Engineer: The target is a DUF1997 domain-containing protein from Cyanophyceae.

Target sequence: MNAQFHATQSIDLAVPELSIPVQHYLRQPRRLVNALMDSSRVEMLGQNEFRFKMRPLRFLSLSLQPIVDLRVEADAQGTIYLKSINCDVLGIDALKKHFHLDLEGYLSPVLVAGQTRLDGNADLQVSVNIPPMLWLTPKALVESTGNTLLKSILMTIKQRLTHQLLADYREWVSDQLSENERIAQTSTNTQQLAPKGSLS

Starting binder: REEIYRDFRRVFKKLERGDPGAPGEFARLFKKYGGYFTPEERRYYFYFFIVLIILFYIYFFFNDDDDFDFDFDDDFAFLLDL

Predicted complex (target, then binder):
């Protein structure tokens, strides 16, 4: 018997009006993944494919390491698309036959009443084999419990990652402005240092 | 049978609220009622329990609990025999 748990979260986020529009920031999937997920936990699998590795969890003599492989892509309009490619728990190979996780979502810059916002959705599905003794517990209760747990997970992920995204966007814009200042200052200094006349 | 149903219902209510002790209570019900399970049922119970542990770990990980662990002692060693 399989239980299926499902949760969704809509995303609606006000974007600060900075000198560089957010759509240019969002076209950097690698930066987003490294900024929103701890870069020490991220492995590049390809241009748009990343492996996120959580700290191994000790359970008795087992070492259980959750991993998820994600495809993260941006289109020309600045929409970010996210899809899980693979989900596994290293340390217990047999679990793959009894557990499946699908995550997908998108985040898109939109203009609403003259203000830029980020509009999106995340969808999380988990299927798992239920032990027969849980037939004494109604399937609806088991699935309601799982759905509530997934909703809590997805809300927590949404709140943390949206906060980190806006912080990184502000930092990115600041870094771009400082780099432009440094380049302009270097060009000015080079012109001032250039020899005049025969000393070249 | 009503006792088993009542016990699992109570633990599922705790799981729904995100009580960090609920996975351990779930495992203790398996110890209490394990005599009613076939070996195949015990194996499914173990995998379902691992899924619960992973889901709770994911939840607490994103709540900035980098040191999150379940405190399972020797009383849970029976789970390794499944």
């Amino acid at each position: 018997m399989n239980a299926q748990f499902h949760a969704t979260q809509s995303i609606d986020l006000a974007v600060p009006e900075l000198s560089i529009p957010v759509q240019h920031y969002l076209r950097q999937p690698r930066r987003l993944v490294n900024a929103l997920m701890d870069s020490s936990r991220v492995e590049m699998l390809g241009q748009n494919e990343f492996r996120f590795k959580m700290r191994p969890l000790r359970f008795l003599s087992l070492s259980l390491q959750p991993i998820v492989d994600l495809r993260v892509e941006a289109d020309a309009q600045g929409t970010i698309y996210l899809k899980s490619i693979n989900c596994d728990v290293l340390g217990i190979d047999a679990l793959k036959k009894h557990f499946h996780l699908d995550l997908e979502g998108y985040l898109s810059p939109v203009l609403v009443a003259g203000q830029t916002r980020l509009d999106g959705n995340a969808d999380l599905q988990v299927s798992v084999n239920i032990p027969p003794m849980l037939w004494l517990t109604p399937k609806a209760l088991v699935e309601s419990t799982g759905n509530t747990l997934l909703k809590s997970i997805l809300m927590t992920i949404k709140q943390r990652l949206t906060h980190q995204l806006l912080a990184d966007y502000r930092e990115w814009v600041s870094d771009q402005l400082s780099e432009n200042e440094r380049i302009a200052q270097t060009s000015t200094n080079t012109q001032q240092l250039a020899p005049k006349g025969s000393l070249s | 049978r009503e006792e088993i149903y009542r016990d699992f219902r109570r633990v599922f209510k705790k799981l729904e609220r995100g009580d960090p002790g609920a996975p351990g209570e779930f495992a203790r019900l398996f110890k209490k009622y394990g005599g009613y399970f076939t070996p195949e049922e015990r194996r499914y119970y173990f995998y379902f329990f691992i899924v619960l542990i992973i889901l709770f770990y994911i939840y607490f990980f994103f709540n900035d609990d980098d040191d999150f662990d379940f405190d399972f002692d020797d009383d849970f060693a029976f789970l390794l025999d499944l």

Analyst: All structures and binding outcomes discussed here are computed predictions, not measurements.

Engineer: What does Y5R+F48N+N63K do to the binder?

Analyst: It is expected to enhance affinity and becomes the best design so far. In helix 3, N48 trades phenylalanine's nonpolar contacts for hydrogen bonds to the backbone of target I130 and P131. In helix 1, position 5 moves from target T137 and P138 to L136 and bonds to W135's backbone. K63 only grazes the target. The backbone bonds may explain the gain, though no substitution is isolated.

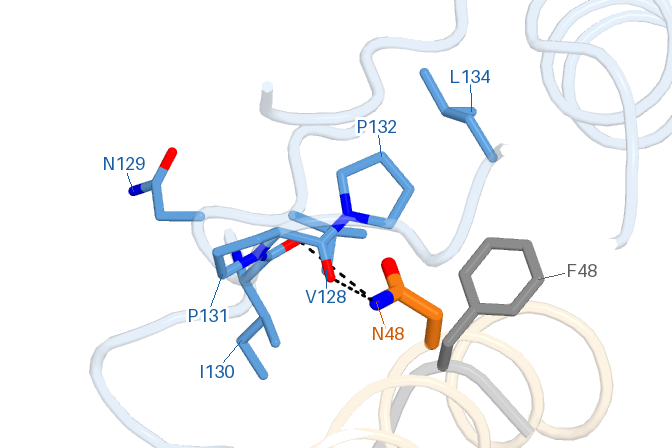
F48N near target I130 and P131, with the old side chain gray, the new one orange and target residues blue. Here and below, any dashes link polar atoms that lie close in one sampled model; some don't hold up in repeat predictions, and the text doesn't count them.

Engineer: Building on that, what about R5K+E16L+Y45H?

Analyst: Predicted binding is much weaker. K5 loses the bond to target W135. L16, in helix 1, still touches target T145, but its side chain cannot reproduce glutamate's hydrogen bonds to S144 and T145. H45 keeps target L136 while losing M133 and the T137 bond. Lost polar anchoring is a plausible cause.

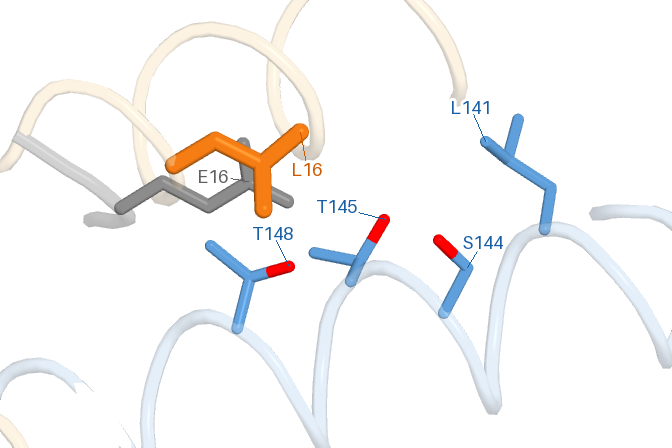
E16L beside target S144, T145 and T148.

Engineer: How does F8Y+L55Y fare?

Analyst: It ranks far lower, with no reliable placement on the target. Previously, F8 touches target L136, and L55 in helix 3 nestles among target F5, L149 and L150. Those nonpolar surroundings may tolerate added hydroxyls or bulk poorly.

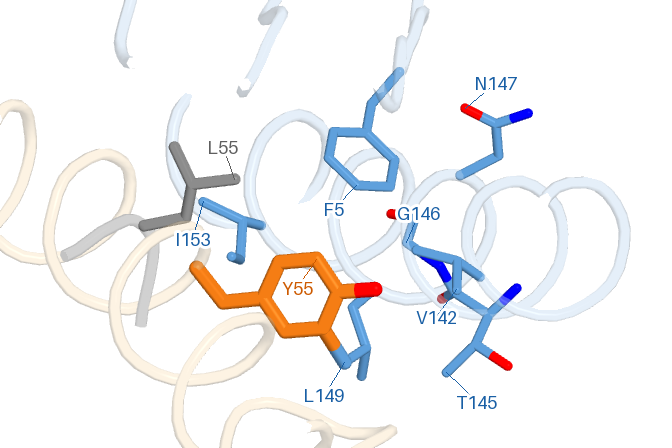
L55Y with target F5, L149 and I153.

Engineer: And R5H+Y44W?

Analyst: That is a predicted loss. H5 bonds to the backbone of target L136 instead of W135. The larger W44, in helix 3, keeps target I130 but exchanges P131 for P132 and V142. Binder F37 and E41 also lose target W135, suggesting a poorer hold on that loop.

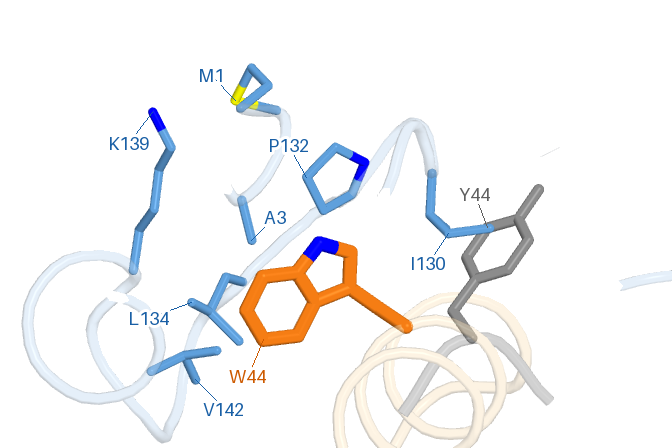
Y44W near target I130, P132 and V142.

Engineer: What happens with R5I+E16S+A27Y?

Analyst: Predicted affinity is much lower. I5 loses the bond to target W135, and S16 stays against target T145 and T148 without hydrogen bonding, perhaps because serine is too short. In helix 2, Y27 retains target L60 but loses F59. Any of these could contribute.

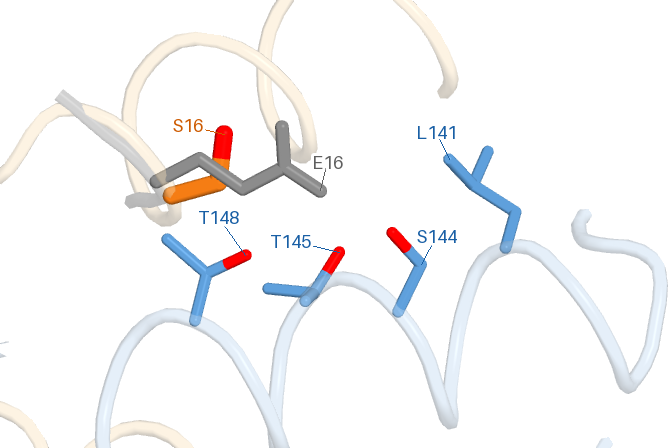
E16S beside target S144, T145 and T148.

Engineer: Where does I53T+D75R rank?

Analyst: Far lower, and the contacts hardly explain it. I53 in helix 3 only brushes target L57 and F59, and threonine still brushes L57. In helix 4, R75 gives up a faint contact with target S61. Elsewhere, binder E16 loses hydrogen bonding to target T145.

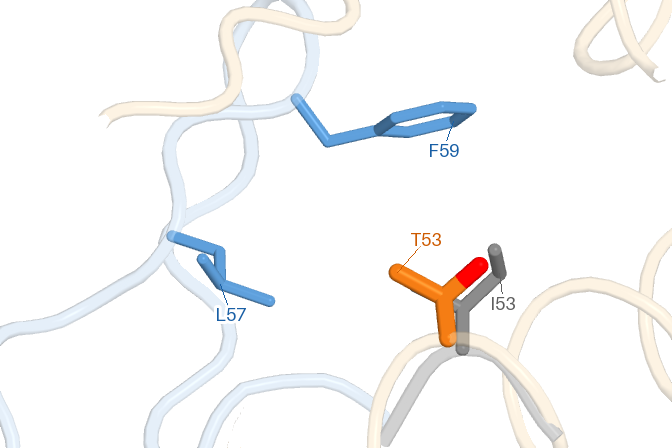
I53T with target L57 and F59.

Engineer: What about F37Y+N48F+D71Y?

Analyst: This candidate is expected to reduce affinity. Restoring F48 replaces the backbone bonds with nonpolar contacts to target V128, I130 and V142. In the binder's loops, Y37 loses target M133 and W135, while Y71 makes no lasting contact. The pose shifts and R5 loses its backbone bond too. This fits a preference for asparagine at 48 without proving it.

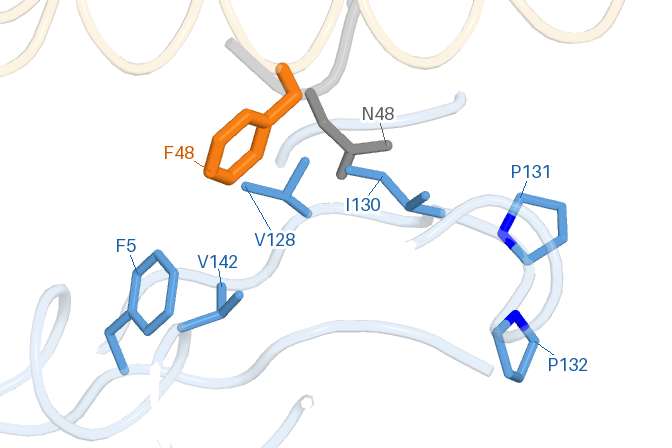
N48F among target V128, I130 and V142.

Engineer: How about E41V+L55D?

Analyst: A large predicted loss, with no dependable pose. Valine cannot supply E41's side-chain hydrogen bond to target W135. Aspartate would put a charge among target F5, L149 and L150, where shedding its water is probably costly.

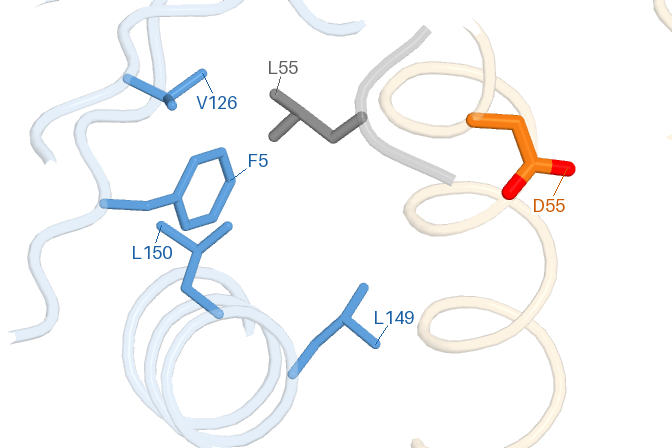
L55D with target F5, L149 and L150.

Engineer: What does K63H+F68D do?

Analyst: It ranks much lower. H63, at the end of helix 3, skims target T156 but no longer R160. Loop residue 68 trades a glancing contact with target L57 for similar ones with R41 and R55. These marginal changes explain little, although binder N48 also loses its bond to target P131.

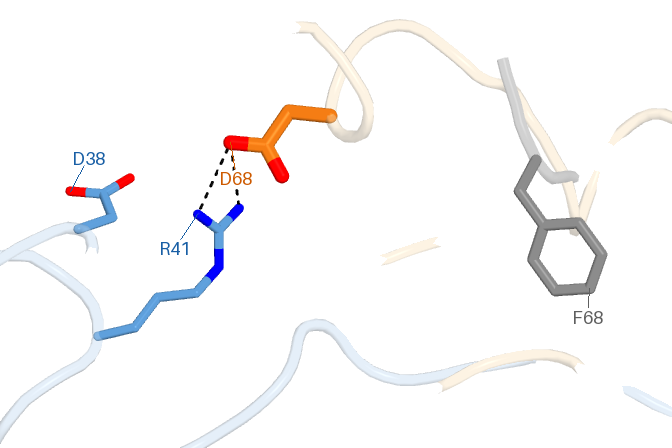
F68D near target D38 and R41, with the old binder laid onto the new pose.

Engineer: And F61L+D71H?

Analyst: Predicted affinity is essentially unchanged, so neither substitution is kept. F61, late in helix 3, touches target M37, R41, F52, K53 and M54, whereas leucine keeps only M54. Position 71 stays disengaged. New contacts from binder L55 and Y57 may compensate.

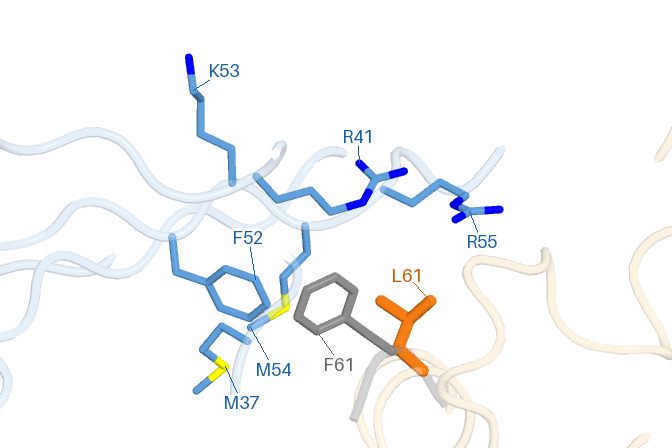
F61L among target M37, R41, F52 and M54.

Engineer: What comes of E16Q+Y44G?

Analyst: Predicted binding is stronger, making this the best design so far. Q16 still hydrogen bonds to target S144 and T145, so those bonds apparently need no negative charge. G44 only grazes target I130 and P131, where tyrosine rested, possibly giving that loop room. Binder D71 also gains a salt bridge to target R58. The credit cannot be divided between the substitutions.

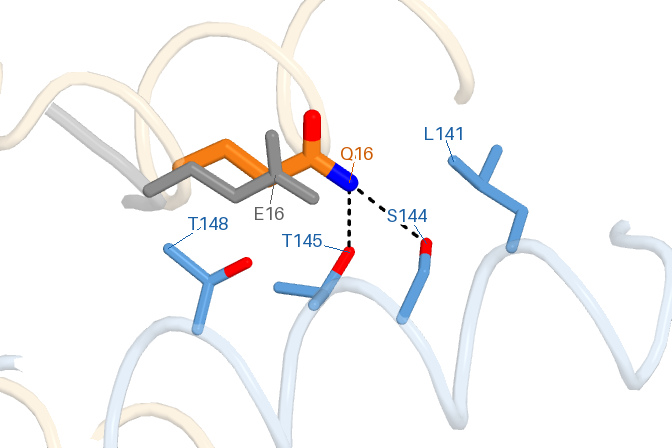
E16Q beside target S144, T145 and T148.

Engineer: With those carried forward, what about Y45L+F68Y?

Analyst: It ranks higher and is now the best design so far. L45, in helix 3, keeps target L136 but drops M133 and T137, while Y68 has no persistent contact. Elsewhere, binder I4, F30 and R43 pick up target W135, L60 and P131, respectively. Leucine suits a nonpolar neighbour, but the benefit may be indirect.

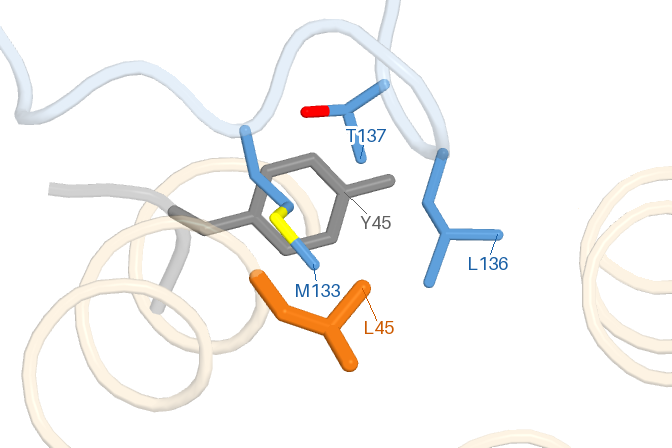
Y45L near target M133, L136 and T137.

Engineer: How does F49H+V51E compare with that design?

Analyst: Predicted affinity is far lower, and the binder's placement becomes uncertain. Both sit in helix 3, with F49 against target T137 and V51 among target F5, F99, V128 and I130. Burying glutamate in that hydrophobic cluster is a likely problem, though histidine may contribute.

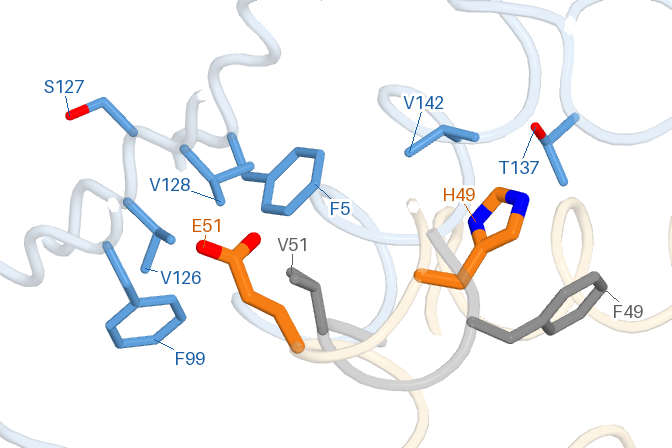
F49H+V51E laid onto the earlier design's pose, near target F5, F99, V128 and T137.

Engineer: What about L15Y+D81L?

Analyst: Predicted binding is weaker. L15 in helix 1 rests against target T145, whereas tyrosine only skims T145 and L149, perhaps fitting less well. Position 81, in the tail, has no stable contact either way. Binder R5, F30 and Y47 also lose some packing.

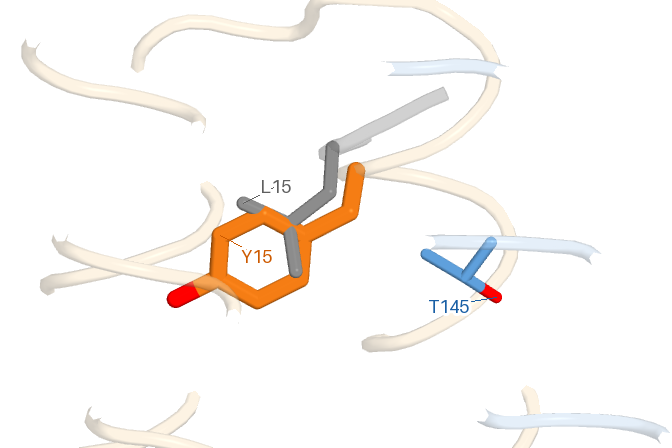
L15Y beside target T145.

Engineer: And Q16W+Y47F?

Analyst: That ranks far lower and yields no trustworthy pose. Bulky tryptophan replaces a glutamine that bonds to target T145. Phenylalanine removes the hydroxyl from Y47, which lies in helix 3 against target I92, L95, I130 and P131. Either substitution could be responsible.

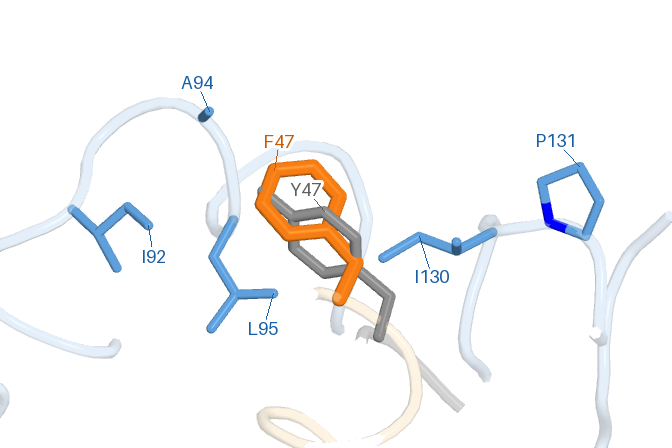
Y47F among target I92, L95, I130 and P131.

Engineer: Which design is best overall?

Analyst: The one carrying Y5R+E16Q+Y44G+Y45L+F48N+N63K+F68Y. It ranks far higher than the start, and its interface is predicted with confidence.

Its sequence: REEIRRDFRRVFKKLQRGDPGAPGEFARLFKKYGGYFTPEERRGLFYNFIVLIILFYIYFFFKDDDDYDFDFDDDFAFLLDL

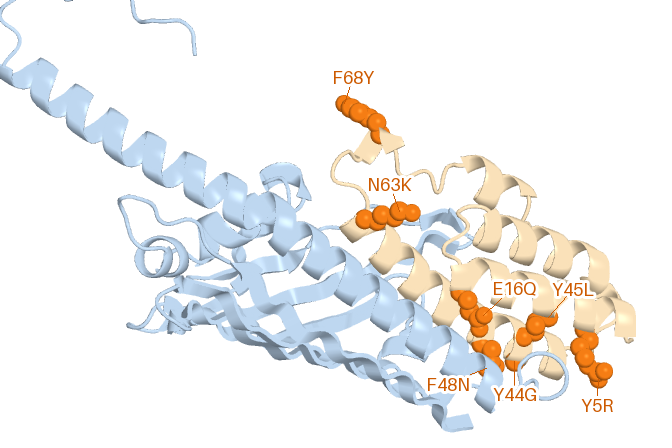
The final complex, with the target pale blue, the binder pale orange and side chains that differ from the start as orange spheres.

Engineer: What does this target want from a binder?

Analyst: The predictions favor a largely hydrophobic helix 3. Compact, nonpolar V51 and L55 meet the patch formed by target F5, F99, V128, L149 and L150. Aromatic Y47, Y57, F61 and F62 extend the interface, although leucine appears tolerated at 61.

Around that core, they favor well-placed hydrogen bonds: R5 and N48 to the backbone of the target's I130 to W135 stretch, E41 to target W135, and glutamine or glutamate at 16 to target T145. The best design also has glycine at 44 and leucine at 15 and 45.

They disfavor charge at 51 or 55, tyrosine at 15 or 55, tryptophan at 44, and replacements that sacrifice the bonds at 5, 16 or 48. Even lightly touching positions such as 53, 63 and 68 deserve caution. Because every candidate combines substitutions, each single-position preference remains an inference.